The target was TsaE, a tRNA threonylcarbamoyladenosine biosynthesis protein from the Patescibacteria group: MKKILNSPIETEEFGWEFAQTLKTRQDTATIVALEGNLGSGKTTFVQAVAKALGVKEHLTSPTFVIMKPYELHDQLFKRLIHVDAYRLKHGEELTRLAWPRYANDPGNIIFIEWPEHVADILPADAKKIALTFIDEHTRGIEL

The starting binder was an antibody Fv, numbered here sequentially along each chain: VH: QVQLVQSGAEVKKPGSSVKVSCKASGGTSSNYAFSWVRQAPGQGLEWMGGILLGLDIKNYAQKFQGRVTITADESTSTAYMELSSLRSEDTAVYYCARNKENEDYFAFWGQGTLVTVSS VL: DIQMTQSPSSLSASVGDRVTITCRASQSIDGDLNWYQQKPGKAPKLLIYAVSNLYSGVPSRFSGSGSGTDFTLTISSLQPEDFATYYCQQFKRLPLTFGQGTKVEIK

Predicted starting complex, target first:
């Protein structure tokens, strides 16, 4: 599916819609892999979904710490995990940051920016979303 | 509560090196980073660099690139900062700082280490 | 590198005054900004993270606001223990950078 998001409001609306499609898995976390270049709206999309899941604090890209959990309350998931793999080269590095603990917990929903840097540890059935910069106000999103 | 304890004050000659240590106690998570921040007398705070513990991922401010080396010993929860080719303008208090686990803010700070560079 | 510019460099105010300190980033940092307080001879202390979130134990008279490039720290009713230097700090991109500081003096 391809869609054009013409404003931040449309990104928020789509983030809400996406959140409604989410389901827990039996034994492992739900993983959403976000592809796209810098400025393509990856973090903005995660912020929109996080807001829909009740995260009250401002979600920021975890540039220095790489992996940041957010506790969820009264939601399908117990935690949202935001990962920025930009500085990583292999999935093994994520393992040293305790990735298996998060990835093997079905209570977690995990969003990964720059998933291509850690593709070797991502499950084949991870949800893939590609974002593209079109112009200052417009982004493309492909599911 | 996490406490950061730094090594003691040092007096150094221009052209030499200094190595400052910072030991964390009260917590040993591998999901945190040490940063080094200095403050010259009467001046503001200046981030020098940091290390993400467990991955040996290091970043340095460009101003210090080539003169600063940041290392860590995960088994003792100790970070080190070595600054070489010292100049008088390197006279400062050197702080270590640590993020709260998985957070992008410096929740914990060492007491500071005064390094004086004079001939 | 992202440069952080604070204004004013210093100010004097009376107990009970409302104090406002501004911080401007050289490019957008979205909401990736922290505020620290430093008293003479002491290490900095975190006050506010990610623009507006009060750190544990920080009095409610401190508040933060802003987005993009322009940010504000407000002390709603200045107390004697609030004399200090205040620093903003961005965490949008490495290297991490601080503002030059704002010294608040109590009359």

The site centered on the target's loop from T60 to I66, including the aromatic F64. Around it lay target H58, K68, P69 and R87, and a helical patch of E93, R96 and L97. None of these antibodies was made or assayed, so every structure and binding effect is a prediction. Each mutant was built on the best design so far, the incumbent, and compared with it.

## Light-chain K92L and R93I

The first mutant modeled light-chain K92L with R93I, and the pair appeared to impair binding. In CDR-L3, the backbone of K92 had hydrogen-bonded to target T63, while R93 had rested against target L38. The mutant could not be placed reliably on the target, so its contacts offered no explanation. The starting design remained the incumbent.

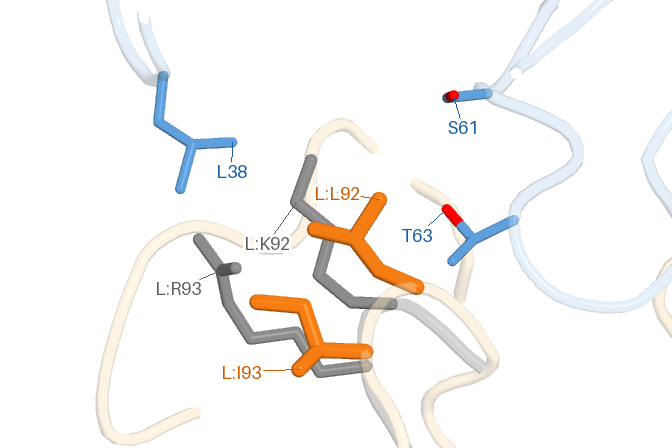
Light-chain K92L and R93I near target L38, S61 and T63, with old side chains gray, new ones orange and target residues blue. Only one of the repeated predictions is pictured each time, with dashes for its possible hydrogen bonds; some don't hold up in repeat predictions, and the text doesn't count them.

## Light-chain F91S and R93M

With light-chain F91S and R93M, the binder was predicted to bind less avidly. Light-chain F91 had lain against target T60, and light-chain R93 against target L38. Serine may have been too small to replace the ring, but no dependable model of the complex emerged to support that idea. Neither mutation was kept.

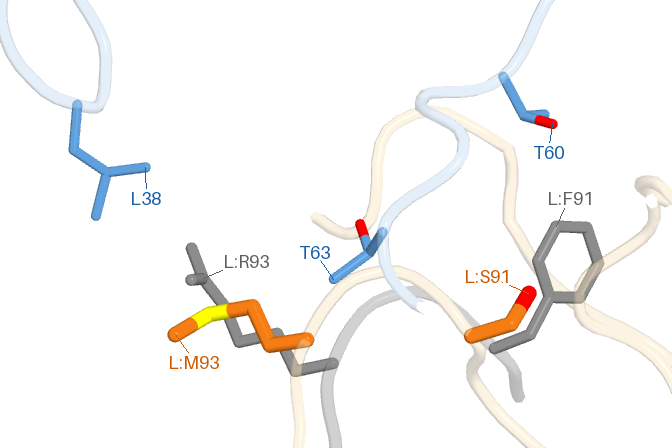
Light-chain F91S and R93M beside target L38, T60 and T63.

## Heavy-chain G54V

When heavy-chain G54V was made, computed affinity climbed, and the mutant became the incumbent. This CDR-H2 position only grazed target R96 before and after, although elsewhere heavy-chain D104 came to rest on target F64. Valine restricts a backbone far more than glycine does, so it may have steadied the loop; the local contacts alone did not explain the gain.

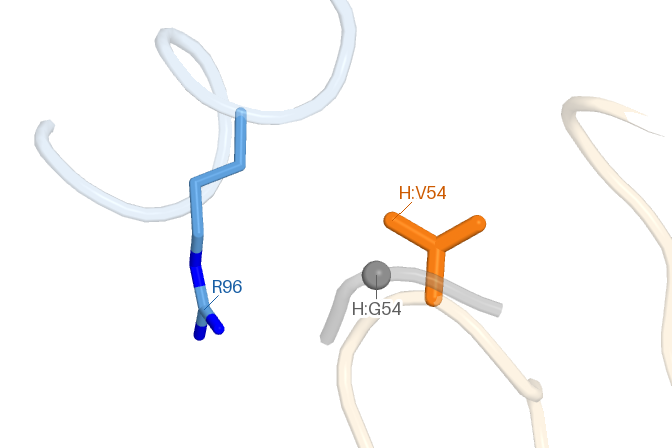
Heavy-chain G54V next to target R96.

## Heavy-chain V54D

For heavy-chain V54D, the predicted consequence for complex formation was a loss. Valine had brushed target R96, whereas aspartate brushed target L97 and formed no salt bridge with the arginine. An unpaired charge beside a leucine plausibly cost more in lost hydration than it returned. Valine stayed.

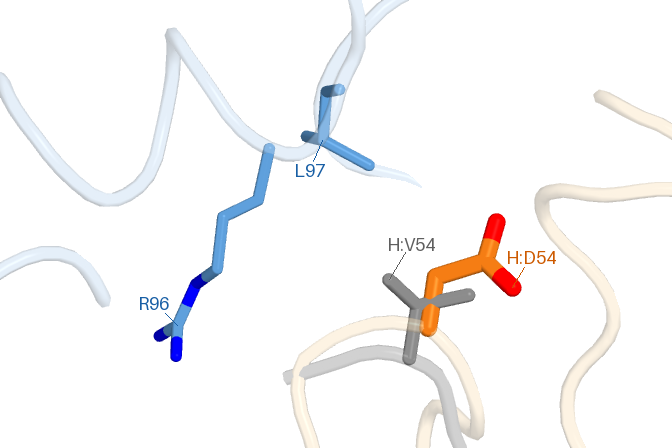
Heavy-chain V54D with target R96 and L97.

## Light-chain D32Q and L94F

The binder was altered by light-chain D32Q and L94F, and its modeled grip stayed about as it was. Glutamine kept the aspartate's contact with target T60 and added hydrogen bonds to target T63 and the S61 backbone. Phenylalanine, like leucine, lay against target F64 and R87. New hydrogen bonds replace bonds to water, which may explain why they brought no clear benefit. The incumbent stood.

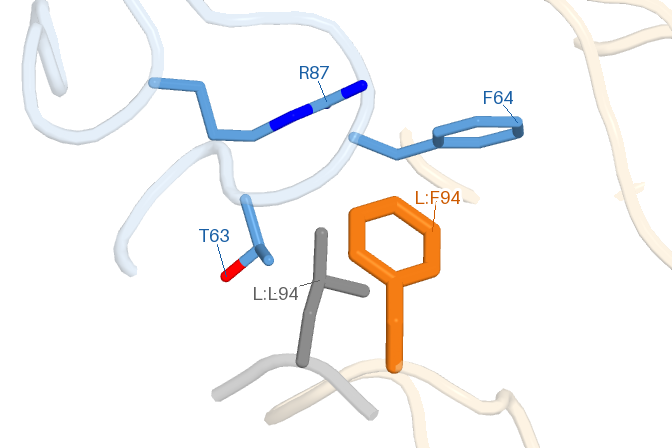
Light-chain L94F among target T63, F64 and R87.

## Heavy-chain N99V and light-chain F91Y

Heavy-chain N99V with light-chain F91Y probably impaired binding, according to the prediction, and was discarded. The asparagine had skimmed target V65, and valine instead met target F64. Tyrosine kept the ring's packing against target T60 and hydrogen-bonded to it, but its backbone no longer bonded to target T63. Heavy-chain N31 also lost its bond to the target V65 backbone. These losses may have outweighed the additions.

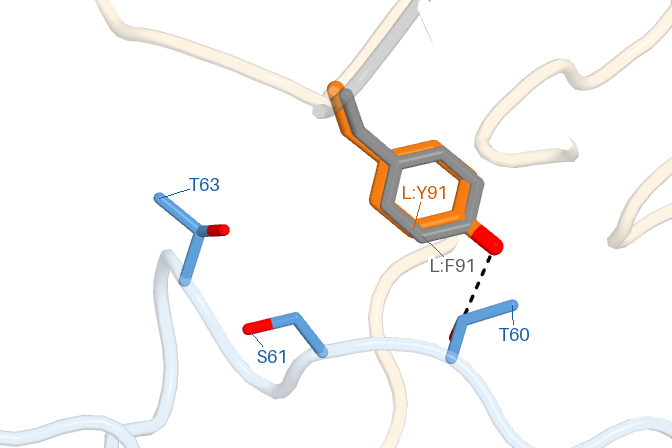
Light-chain F91Y beside target T60, S61 and T63.

## Heavy-chain E103L and light-chain F91L

Modeled together, heavy-chain E103L and light-chain F91L appeared to impair binding severely. The CDR-H3 glutamate had formed a salt bridge with target K68, which leucine cannot do, and the phenylalanine had engaged target T60 and T63. With no trustworthy placement of the mutant, the damage could not be traced to either mutation, and both were dropped.

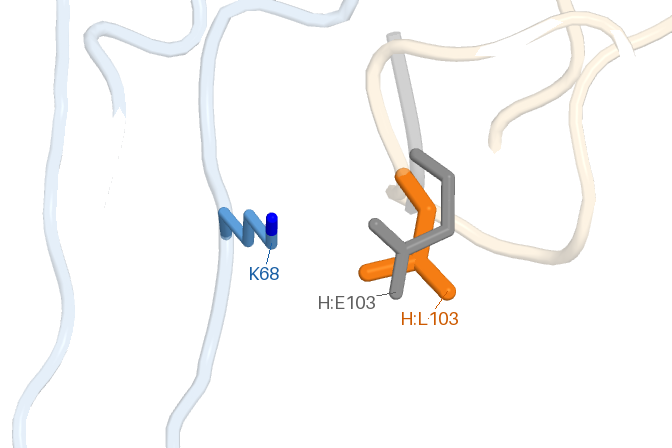
Heavy-chain E103L next to target K68.

## Heavy-chain A33W and light-chain G31Y

With heavy-chain A33W and light-chain G31Y, the binder was expected to bind more avidly, and it became the incumbent. In CDR-H1, alanine had touched target F64; tryptophan kept that contact, hydrogen-bonded to the same residue's backbone and reached target R87. In CDR-L1, tyrosine settled against target H58, which glycine had scarcely reached. Light-chain D32 also gained hydrogen bonds to target S61. Either ring, or both, may have helped by filling unused space.

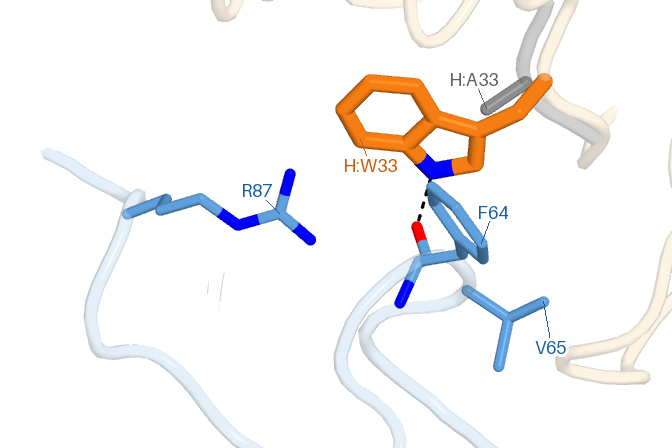
Heavy-chain A33W with target F64, V65 and R87.

## Heavy-chain W33Y and L55I

Once heavy-chain W33Y and L55I were made, predicted affinity rose, and both were carried forward. Tyrosine stayed against target F64 but gave up the tryptophan's other contacts. Isoleucine covered target E93, R96 and L97 as leucine had.

The benefit may have come from adjustments in CDR-H3. Heavy-chain N99 now met target F64, while heavy-chain D104 left target P62 and F64 for a hydrogen bond to T60 and a salt bridge with K68.

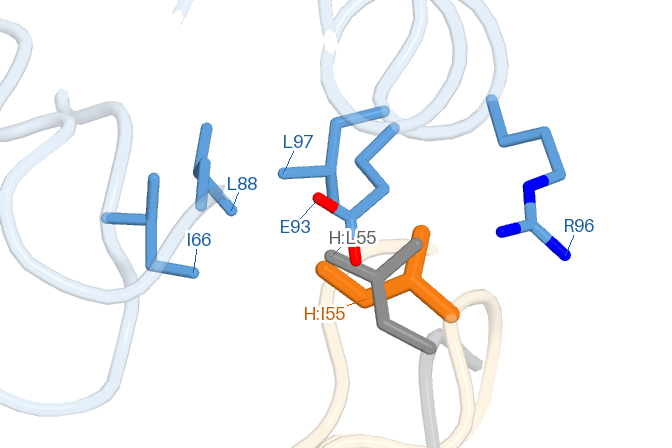
Heavy-chain L55I among target I66, L88, E93, R96 and L97.

## Heavy-chain Y33A and light-chain K92R

The computed effect of heavy-chain Y33A and light-chain K92R on complex formation was a loss, so the incumbent stayed. Alanine still touched target F64. Arginine kept the backbone bond to target T63 but lacked the lysine's bond to target S61. Despite new contacts with target L38, Q47 and R96, the recently gained contacts of heavy-chain N99 and D104 vanished. The tyrosine may therefore have supported CDR-H3, though this pair did not isolate its role.

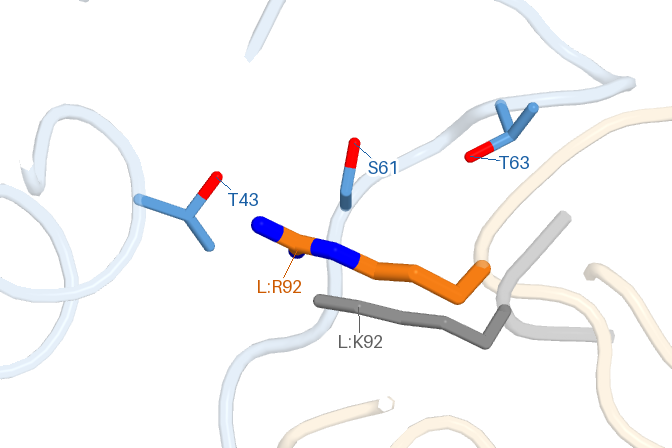
Light-chain K92R near target T43, S61 and T63.

## Heavy-chain V54E and light-chain D32E

Heavy-chain V54E and light-chain D32E were introduced, and the predicted grip loosened. The heavy-chain glutamate bonded through its backbone to target R96, which valine had only grazed. The light-chain glutamate still met target T60 but lost the aspartate's hydrogen bonds to target S61, and light-chain K92 also let go of that serine. One extra methylene may have spoiled a close polar fit. Neither mutation was retained.

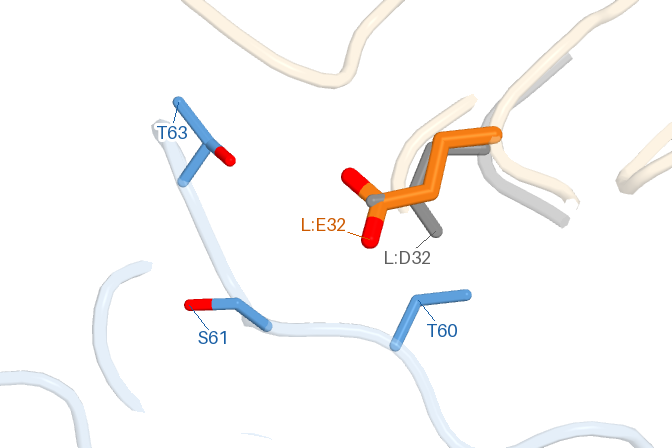
Light-chain D32E beside target T60, S61 and T63.

## Heavy-chain N102D and D104N

Heavy-chain N102D with D104N probably made little difference to modeled binding, and the incumbent was kept. Heavy-chain residue 102 lay against target P69 either way. Heavy-chain residue 104 exchanged its bonds to target T60 and K68 for hydrogen bonds to the target backbone at S61, T63 and F64, plus packing against P62, F64 and V65. One arrangement seemed to compensate for the other.

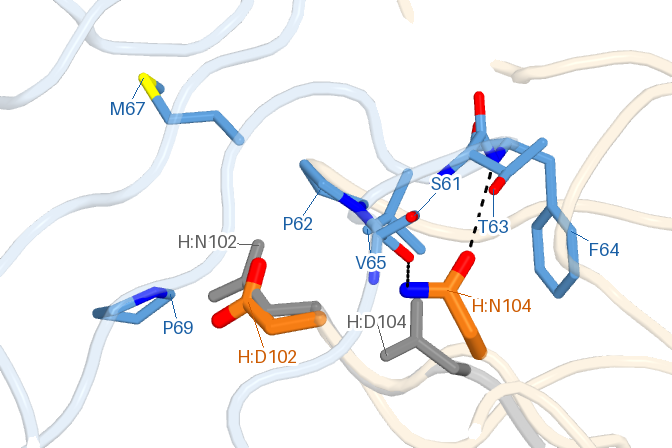
Heavy-chain N102D and D104N along target S61 to V65, M67 and P69.

## Heavy-chain I57Q and light-chain R93L

This mutant modeled heavy-chain I57Q with light-chain R93L, which appeared to enhance binding, and it became the incumbent. Isoleucine had only skirted target I66, R87, L88 and E93, whereas glutamine hydrogen-bonded to the target R87 backbone. Light-chain residue 93 was marginal before and after, and heavy-chain L52 eased off target I66. The amide's new bond was a plausible cause, although neither mutation was tried alone.

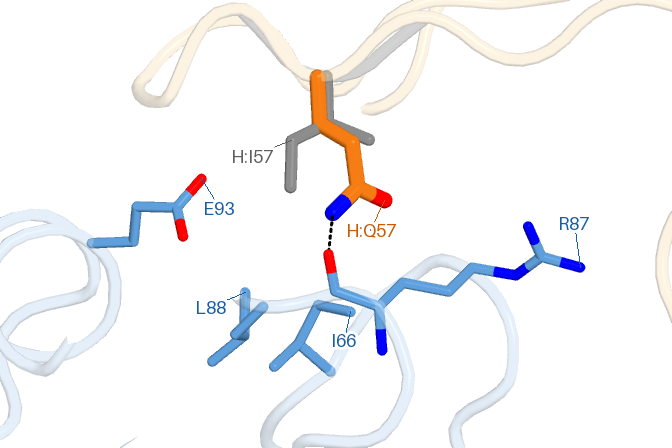
Heavy-chain I57Q among target I66, R87, L88 and E93.

## Heavy-chain L52D and light-chain L93R

With heavy-chain L52D and light-chain L93R, the binder was predicted to bind far less avidly, and the pair was rejected. The heavy-chain leucine had sat loosely among target F64, V65, I66 and L97. Aspartate formed a salt bridge with target R87, and the restored light-chain arginine reached target L38 and Y86. However, heavy-chain N31, N99 and N102 lost their respective contacts with target V65, F64 and P69. A charge in such nonpolar surroundings may have disturbed the wider fit.

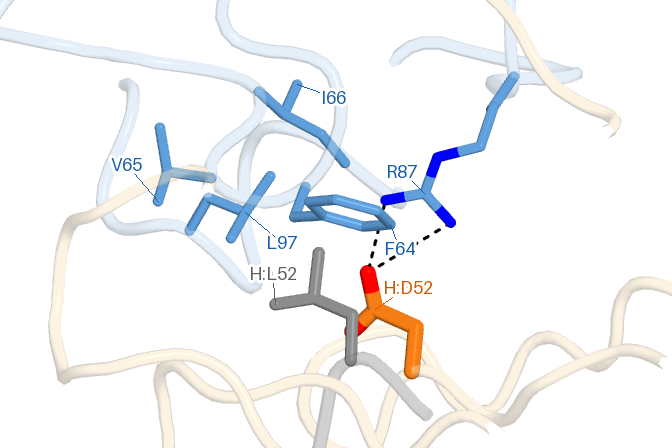
Heavy-chain L52D with target F64, V65, I66, R87 and L97.

## Heavy-chain I55V and light-chain F91M

When heavy-chain I55V and light-chain F91M were made, computed affinity fell sharply, leaving the incumbent in place. Valine touched the same helical patch as isoleucine, but methionine left the phenylalanine's partners, target T60 and T63, for F64. Heavy-chain D104 lost its bonds to target T60 and K68, and heavy-chain E103 came near the like-charged target E57. Losing the ring may have unsettled CDR-H3, though the smaller valine could also have contributed.

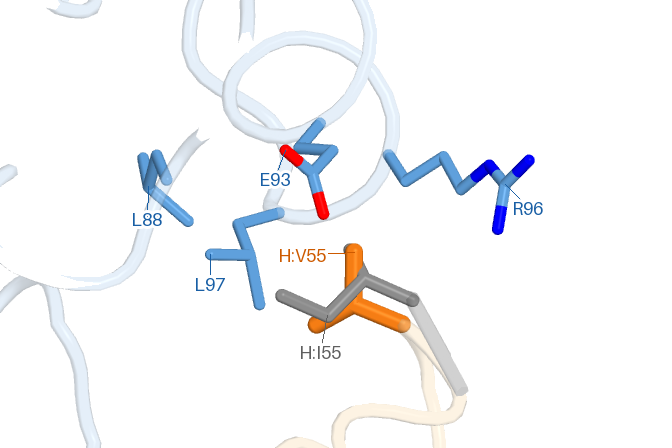
Heavy-chain I55V near target L88, E93, R96 and L97.

## Heavy-chain F106A and light-chain A50D

For heavy-chain F106A with light-chain A50D, the predicted result was a large loss of binding, and neither was kept. Phenylalanine had pressed against target F64, while its replacement made no lasting target contact. The light-chain alanine had brushed target T60, and aspartate only skimmed target H58, T60 and K68. Heavy-chain N99 slipped off target F64, and heavy-chain D104 again changed partners. A cavity left by the ring was a likely contributor.

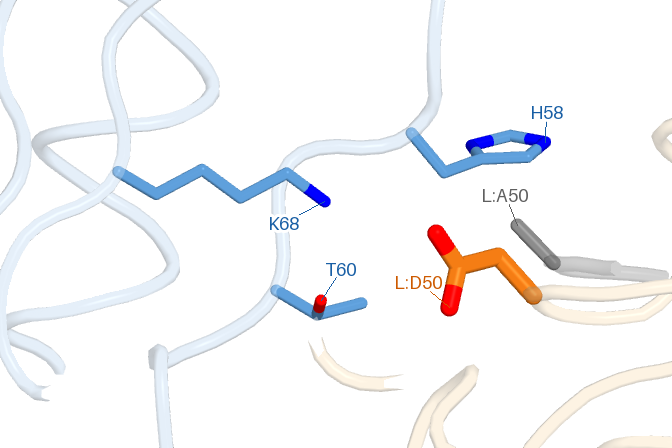
Light-chain A50D beside target H58, T60 and K68.

## The final design and what the target favored

The best design carried heavy-chain A33Y, G54V, L55I and I57Q with light-chain G31Y and R93L. It was predicted to bind far better than the start, through a confidently modeled interface.

Its sequence was: VH: QVQLVQSGAEVKKPGSSVKVSCKASGGTSSNYYFSWVRQAPGQGLEWMGGILLVIDQKNYAQKFQGRVTITADESTSTAYMELSSLRSEDTAVYYCARNKENEDYFAFWGQGTLVTVSS VL: DIQMTQSPSSLSASVGDRVTITCRASQSIDYDLNWYQQKPGKAPKLLIYAVSNLYSGVPSRFSGSGSGTDFTLTISSLQPEDFATYYCQQFKLLPLTFGQGTKVEIK

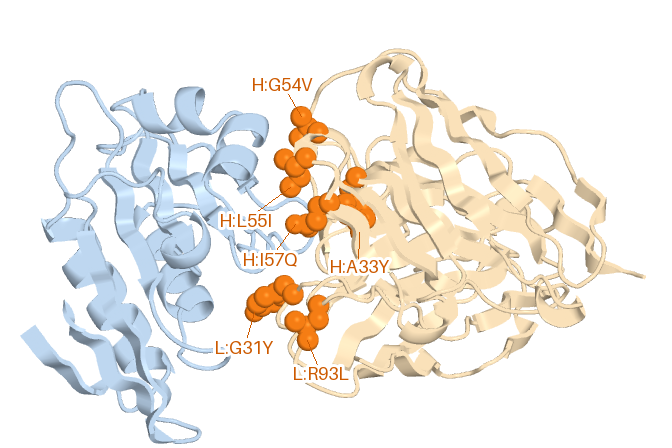
The whole final complex, with the target pale blue, the binder pale orange and side chains that differ from the start as orange spheres.

The predictions favored surrounding target F64 with aromatic heavy-chain Y33 and F106, supported by heavy-chain N99 and light-chain L96. At the target helix they favored branched nonpolar residues at heavy-chain 54 and 55, with G54V the only gain isolated to one mutation. Rings at light-chain 31 and 91 suited target H58 and T60.

Polar side chains fitted where they had partners: light-chain D32 at target S61, heavy-chain N31 and Q57 at the target backbone, and acidic heavy-chain E103 and D104 at target K68. An amide at heavy-chain 104 was also tolerated alongside N102D.

The predictions argued against acids at heavy-chain 52 or 54, lengthening light-chain D32, stripping heavy-chain E103 of its charge or F106 of its ring, and every tested replacement of light-chain F91. Apart from heavy-chain V54D, these warnings came from paired mutations. Overall, they favored new contacts that left the hold on the target's central loop intact.